# Fitting an antibody to the strands and loops of a DUF6504 protein

A surface that mixes acidic, amide and hydrophobic side chains poses a double problem: a binder must cover the greasy groups while replacing the hydrogen bonds that polar groups make with water. This site, on a DUF6504 domain-containing protein from a Bacillota bacterium, spreads that mixture across strands and loops. Nothing here is measured in an experiment; all structures and binding effects are computational predictions.

Target sequence: MKVRQRQIEVLLDQQGEPASFSWPGQREVVAEIIDKWWEGGRWWAGEGEMIVYRLLTRRGGLYEIHFHSGEGTWWLDRVFD

Starting antibody Fv: VH: QVQLVQSGAEVKKPGSSVKVSCKASGGSISHSNVSWVRQAPGQGLEWMGWIYPILGATNYAQKFQGRVIITADESSNTAYMELNSLKSEDTAVYYCAKPRFSRSRRSGGGNTNVLDIWGQGTMVTVSS VL: DIVLTQTPLSLPVSLGDQASISCRSSQSLLESNGYSALHWYLQKPGQSPKLLIYKTSNRASGVPDRFSGSGSGTDFTLKISRVEAEDLGVYFCSQNTSNTPMTFGAGTKLELK

Backbone model:
Amino acid sequence: MKVRQRQIEVLLDQQGEPASFSWPGQREVVAEIIDKWWEGGRWWAGEGEMIVYRLLTRRGGLYEIHFHSGEGTWWLDRVFD
Amino acid sequence: QVQLVQSGAEVKKPGSSVKVSCKASGGSISHSNVSWVRQAPGQGLEWMGWIYPILGATNYAQKFQGRVIITADESSNTAYMELNSLKSEDTAVYYCAKPRFSRSRRSGGGNTNVLDIWGQGTMVTVSS
Amino acid sequence: DIVLTQTPLSLPVSLGDQASISCRSSQSLLESNGYSALHWYLQKPGQSPKLLIYKTSNRASGVPDRFSGSGSGTDFTLKISRVEAEDLGVYFCSQNTSNTPMTFGAGTKLELK
């Protein structure tokens, strides 16, 4: 398991779930949402709630991404080998 | 057990608006989309739109674009559907519905938006 | 939008009969994960719809095993092996593919002869 935290762009499908995500020079298309959960942030540190997705891509990669509601941004947290 | 409880029946005149509420208990409304589906008397089901509160995202069916506004108040755990410029054809039972959210369950993927939890429905009658 | 066509629209039965309801979609419902996004609901008079089957063949929690779903792509079937009185009502198929808005079939009324 390789941990990599990087801001990404996410496109949602017609049902409101991640369809693809990208960063400079890279793009992944979601094939399956393996798991989905929310996490509370540390409010005293200015952290908001997050919704986290574990995703399988069409190229067979396994990823975790999240939306940080306080910042309104998406992040790539993990890339699994 | 997550439950959705909707506001009571309404009788409206053509040209007016209605706002139906949908309060969740036993779970948060914020962490999955909440859909609105209507059913005219003796007719089938028609999807109107959804809100995904934590993402701040909405999606409306083309038929209702410009007339429907779907909102959520996370602090009261309540979603709302407002339908404007009512016509007699808008007479229907209006349902809110959402998926059952599971934090750690492998669900078989690709379809996290199956409407498993339904409110009791709100009858809206539009008559002159 | 994807049109779902249910047949028959009315299905008279006797208790204990096997029942079969068809749903045909105007486009493939196959998703990139290999599953078809076709679901079945039962609505009893005066009640909200209740989920019976999701992703073609998976029974929702608490649904008896006399209910089964099958099919792929565009053609789907709901079967009830032995109809009980509590099974009477209107059955809807529904699709929520990732690229199109959710739609529903017109319904099949399962009723006593």

Numbering is sequential along each chain. Antibody residues are labelled heavy or light, and all others belong to the target. Each variant is built from the current lead and compared with it.

## Heavy CDR-H2 and CDR-H3

Q: What do heavy I54→L and heavy N113→G do to the starting design?

A: The variant ranks lower and is dropped. Heavy L54 keeps I51 but trades E49 for S69. Heavy G113, with no side chain, loses the hydrogen bond to the Q15 backbone and the contact with E17, while heavy Y52 leaves G16. Either edit could be responsible.

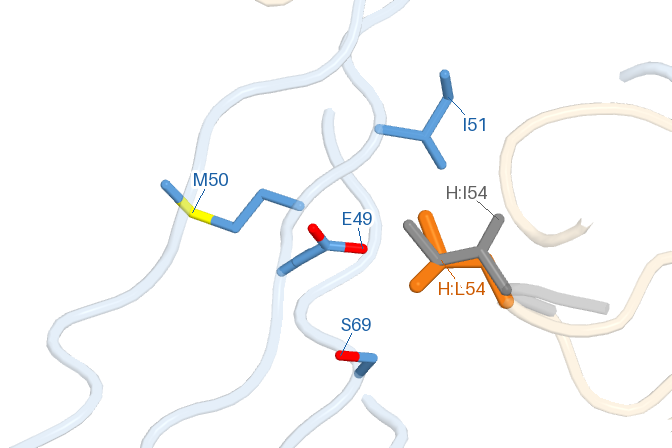
Heavy I54→L is shown near E49, M50, I51 and S69, with the old side chain gray, the new one orange and target residues blue. Dashes in these pictures mark polar contacts in a single prediction; the discussion ignores those that don't recur across predictions.

Q: How does heavy L55→W fare alongside heavy T112→M?

A: Predicted binding is much weaker. Heavy L55 rests against hydrophobic L12, F67 and W74; tryptophan keeps these and adds I51. Heavy M112 newly reaches D35 and K36, and further hydrogen bonds appear, although heavy I54 loses E49. The contacts do not readily explain the drop, but the bulky indole may strain the fit.

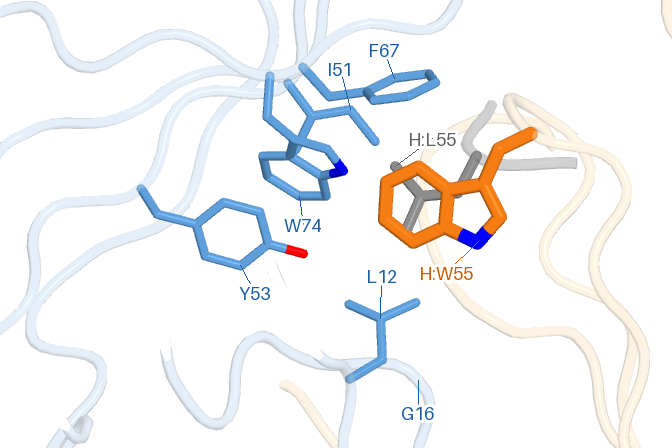
Heavy L55→W is shown among L12, I51, F67 and W74.

Q: What follows from heavy W50→K with heavy R105→N?

A: The predicted effect is strongly negative, and the variant cannot be placed reliably on the target. In the current lead, heavy W50 lies across Q14, Q15 and G16 and hydrogen-bonds to the Q14 backbone, whereas heavy R105 has no lasting contact. A flexible, charged lysine is plausibly a poor replacement for that broad ring.

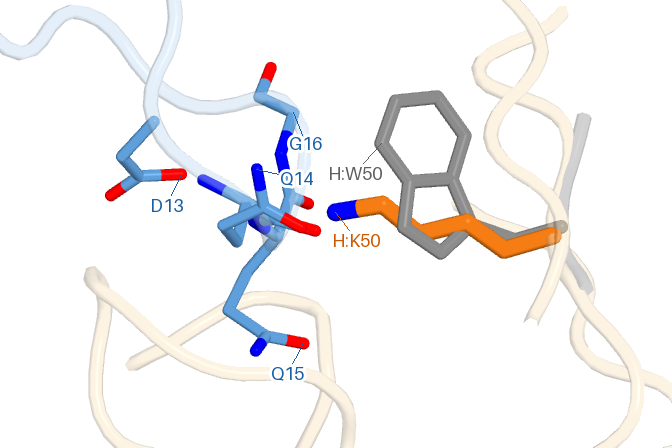
Heavy W50→K is laid onto the earlier design's pose beside D13, Q14, Q15 and G16.

## Heavy CDR-H1 and the CDR3 loops

Q: What happens with heavy H31→Y and light T100→S?

A: This variant ranks higher and becomes the current lead, carrying both edits forward. Heavy H31 leans on W38 and hydrogen-bonds to W38 and E49. Tyrosine gives up the W38 hydrogen bond but keeps the rest, adds packing against E49 and I51, and bonds to K36 through its backbone. Light S100 retains the backbone bond to Q15, so the longer aromatic side chain is the likelier, though unproven, cause.

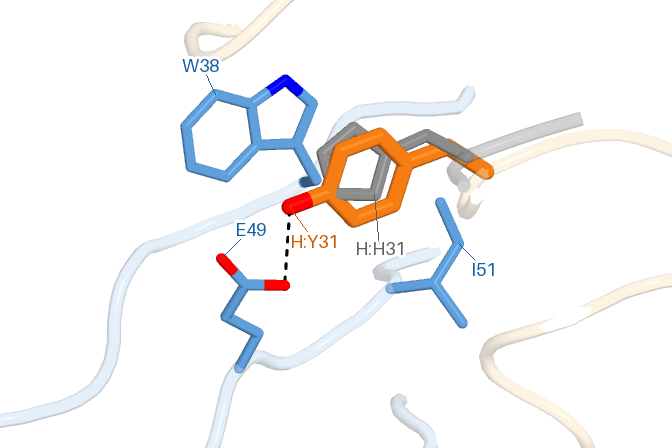
Heavy H31→Y is shown with W38, E49 and I51.

Q: Where do heavy G110→S and light P101→S leave the design?

A: It ranks lower, so neither edit stays. Heavy G110 only grazes I34 and D35, and light P101 grazes Q14 and Q15; the serines brush just I34 and Q14, respectively. Such faint contacts explain little, and the backbone preferences of glycine and proline may matter more.

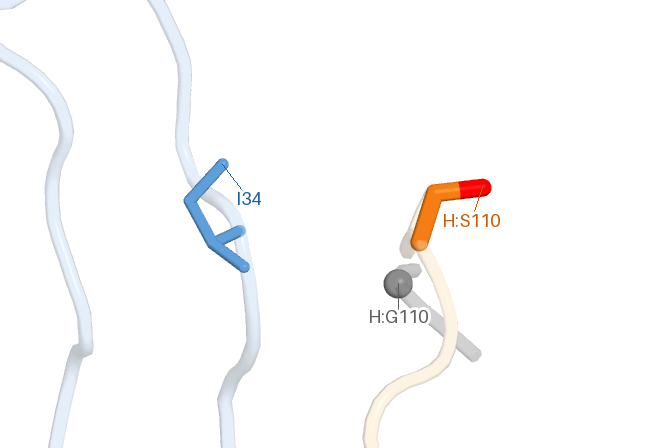
Heavy G110→S is shown next to I34.

Q: What is the effect of heavy Y31→L with light P101→V?

A: The pair is predicted to destabilize the complex greatly. Heavy L31 keeps only W38, losing I51 and the hydrogen bonds to K36 and E49, and heavy I54 parts from E49 and M50. Light V101 skims Q14 and Q15 as proline does. Leucine probably lacks the reach and polar tip that suit this patch.

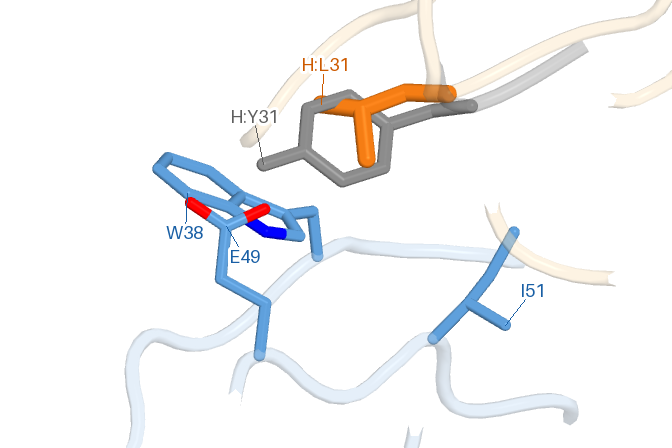
Heavy Y31→L is shown beside W38, E49 and I51.

Q: How do heavy Y31→N and heavy R106→E compare with the current lead?

A: Predicted binding is weaker. The short heavy N31 also retains only W38. Heavy E106 escapes the like charges of R54 and R78, but forfeits arginine's salt bridge to E64 and its contact with W37. Heavy R103 loses hydrogen bonds to K36 and W38 too, so both loops may share the cost.

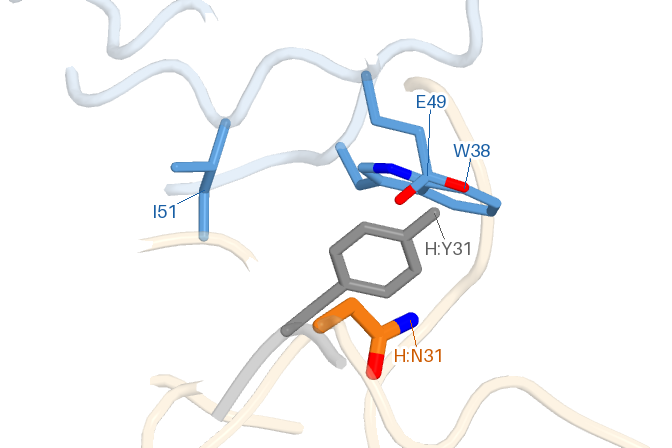
Heavy Y31→N is shown with W38, E49 and I51.

## The heavy chain along the target's strands

Q: What comes of heavy L55→G together with heavy G110→E?

A: The variant ranks far lower, and no dependable binding geometry emerges. Glycine removes the side chain that meets L12, F67 and W74, while glutamate puts a negative charge where the current lead passes D35. Lost hydrophobic burial and repulsion are both plausible causes.

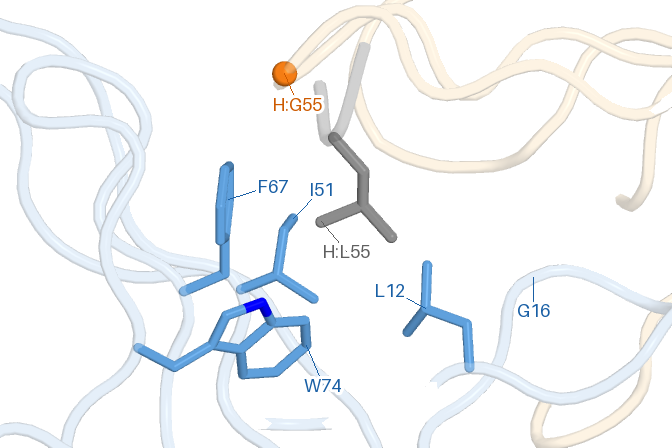
Heavy L55→G is shown among L12, I51, F67 and W74.

Q: What about heavy A57→S with heavy S102→R?

A: The predicted effect is negative. Both positions remain peripheral: heavy S57 still just reaches L12, and heavy R102 brushes W37 as well as W38. The cost may be indirect, since heavy Y31 loses I51 and heavy R103 loses its hydrogen bond to the K36 backbone.

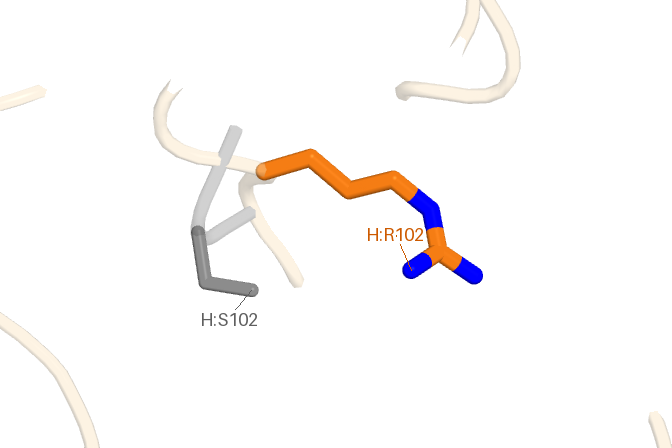
Heavy S102→R is shown with no target residue close enough to draw.

Q: How does the complex respond to heavy S104→I and heavy R105→S?

A: These edits are predicted to destabilize it. Heavy S104 sits against W38, whereas isoleucine lies against K36 and pairs with its backbone. The faint contacts of heavy R105 with W37 and W38 give way to a glancing one with D35. Heavy R103 gains W37 but loses bonds to the K36 and W38 backbones, suggesting a less favorable loop arrangement.

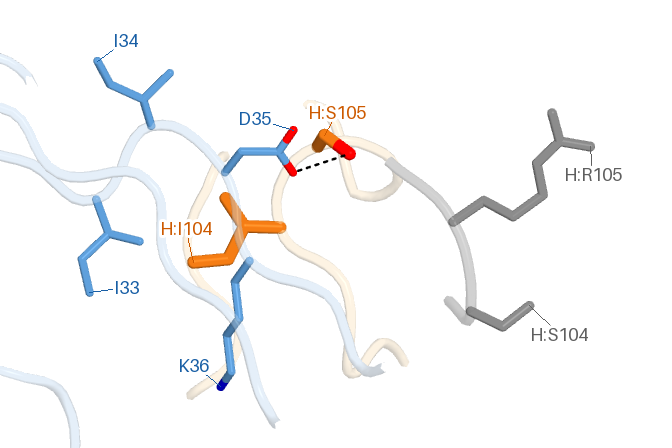
Heavy S104→I and heavy R105→S are shown near I33, I34, D35 and K36, with the old binder laid onto the new pose.

Q: What do heavy Y31→E and heavy S102→D bring?

A: They bring weaker predicted binding. Heavy E31 holds only W38, heavy D102 drifts out of contact with W38, and heavy Y52 loses its hydrogen bond to Y53. Heavy R103 does gain a salt bridge to E49, but a carboxylate is probably a poor substitute for the tyrosine that donates a hydrogen bond to that acid.

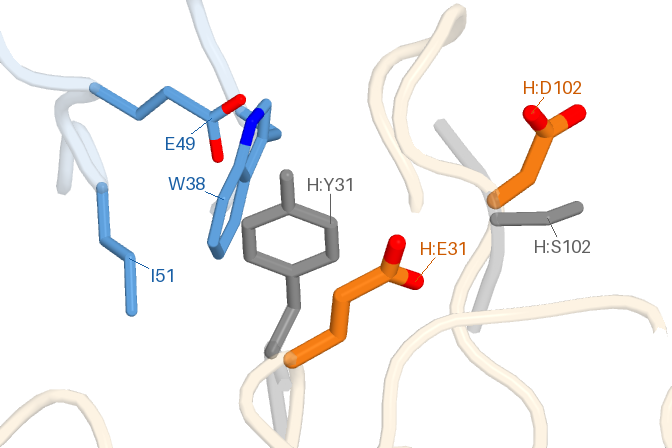
Heavy Y31→E and heavy S102→D are shown with W38, E49 and I51.

Q: What results from heavy Y31→F plus heavy R103→F?

A: The variant ranks lower, and the current lead stands. Heavy F31 preserves the contacts with K36, W38 and I51 but, lacking the hydroxyl, loses E49. Heavy F103 rests on W38 without arginine's salt bridge to D35 or hydrogen bonds to K36 and W38. Both edits remove polar interactions, so the hydroxyl's share is uncertain.

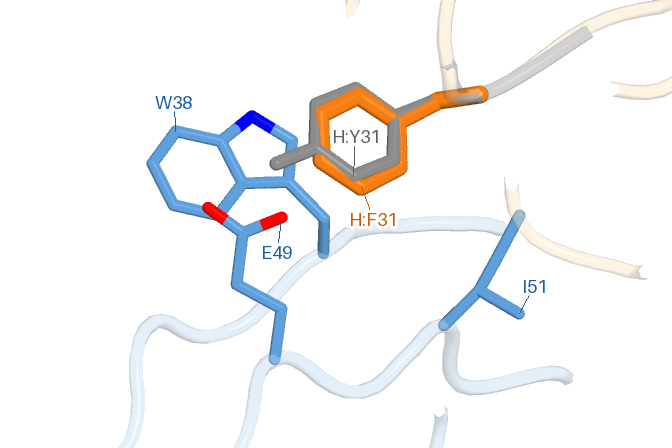
Heavy Y31→F is shown beside W38, E49 and I51.

## Around the target's Q14 and Q15 loop

Q: How do heavy N33→P and light M102→R fare?

A: Predicted binding is stronger, and both edits enter the current lead. Heavy N33 hydrogen-bonds to the Q15 backbone, whereas proline merely skirts Q15, G16 and E17. Light R102, like methionine, hardly meets Q15, and heavy R103 loses its bonds to D35 and K36. The contacts do not explain the gain; proline might steady the local backbone, but neither edit is tested alone.

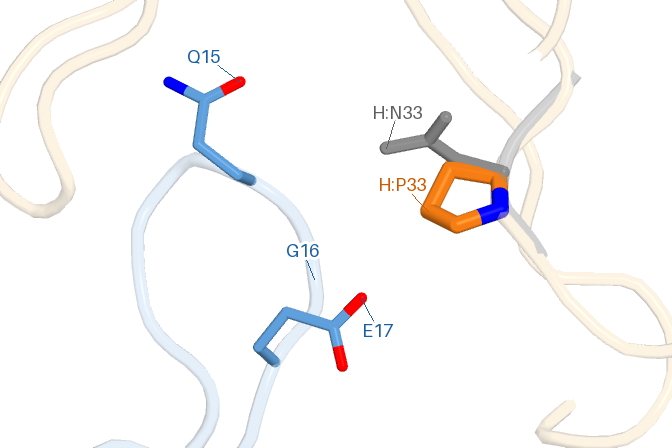
Heavy N33→P is shown near Q15, G16 and E17.

Q: What happens with heavy G110→L and light R102→D?

A: Their predicted effect is negative. Heavy L110 loses glycine's slight contact with I33 and I34. Light D102 forms a hydrogen bond to Q15, but light N96 no longer rests against that residue. The new bond may not repay the cost of stripping water from a carboxylate.

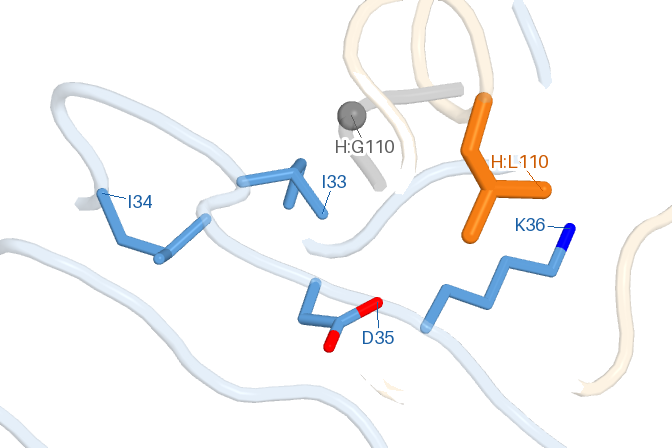
Heavy G110→L is shown with I33, I34, D35 and K36.

Q: Where does a variant with heavy G109→L and light N96→S rank?

A: It ranks about level with the current lead and is not adopted. Heavy L109 gives up only fleeting contacts with I34, D35 and K36, and light S96 still sits against Q15. Heavy N113 swaps its hydrogen bond to Q15 for packing. These changes may be minor or may cancel.

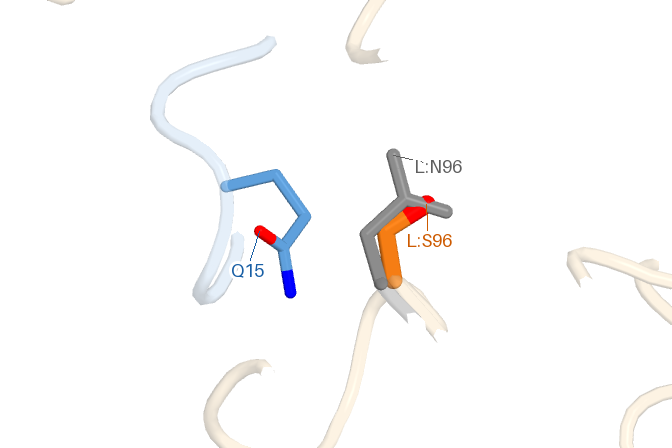
Light N96→S is shown beside Q15.

Q: What is the effect of heavy W50→F with heavy Y52→V?

A: The edits are predicted to destabilize the complex. Heavy F50 still covers Q14, Q15 and G16 but has no ring NH to bond with the Q14 backbone. Heavy V52 loses tyrosine's hydrogen bonds to K36 and Y53 and scarcely reaches G16. Heavy F101 also leaves K36 and W37, so the original polar aromatics may help seat neighboring loops.

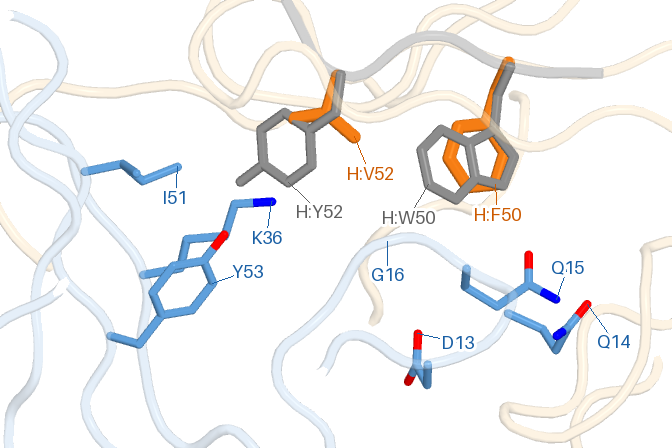
Heavy W50→F and heavy Y52→V are shown with Q14, Q15, G16, K36 and Y53.

Q: What follows from heavy N59→P and light S98→T?

A: Predicted binding is far weaker, and the variant is dropped. Heavy N59 hydrogen-bonds to both the backbone and side chain of Q14, while proline makes no stable contact. Light T98 stays against D13 but loses the backbone pairing with Q14. Releasing Q14 from both chains probably outweighs the packing gained elsewhere.

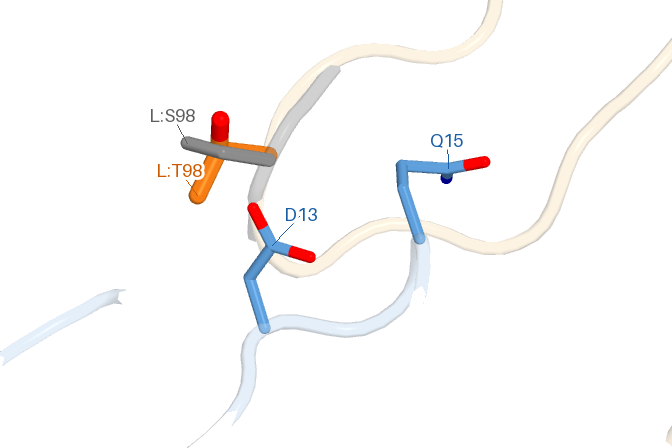
Light S98→T is shown near D13 and Q15.

## The whole interface

The best design carries heavy H31→Y, heavy N33→P, light T100→S and light M102→R, and it ranks far higher than the start.

Final sequence: VH: QVQLVQSGAEVKKPGSSVKVSCKASGGSISYSPVSWVRQAPGQGLEWMGWIYPILGATNYAQKFQGRVIITADESSNTAYMELNSLKSEDTAVYYCAKPRFSRSRRSGGGNTNVLDIWGQGTMVTVSS VL: DIVLTQTPLSLPVSLGDQASISCRSSQSLLESNGYSALHWYLQKPGQSPKLLIYKTSNRASGVPDRFSGSGSGTDFTLKISRVEAEDLGVYFCSQNTSNSPRTFGAGTKLELK

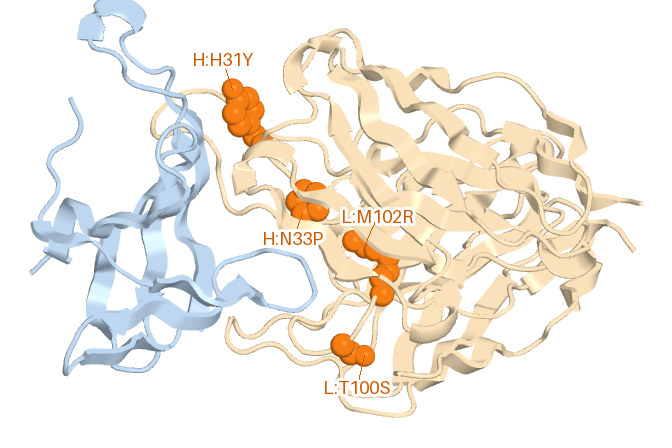
The final complex is shown with the target pale blue, the binder pale orange and side chains that differ from the start as orange spheres.

Because the edits come in pairs, preferences at single positions are inferences. At the target's D13 to G16 loop, the predictions favor a broad ring with a hydrogen-bond donor at heavy 50 and an amide at heavy 59. Heavy N113 and the backbones of light T97, light S98 and light S100 complete the hydrogen bonding to Q14 and Q15.

Along the strands, they favor aromatics with polar tips. Heavy Y31 spans W38 and I51 while bonding to E49, and heavy Y52 bonds to K36 and Y53. Medium-sized aliphatic side chains suit the adjoining patch, with heavy I54 against I51 and heavy L55 against L12, F67 and W74. Heavy F101 covers K36, W37 and W38. Heavy P33 and light R102 are favored together despite little direct contact.

The predictions argue against lysine at heavy 50, glycine or tryptophan at heavy 55, replacing the tyrosine at heavy 31, and breaking the hydrogen bonds to Q14. Every variant that adds an acidic residue also ranks lower, which suggests caution with negative charge near this acid-rich site.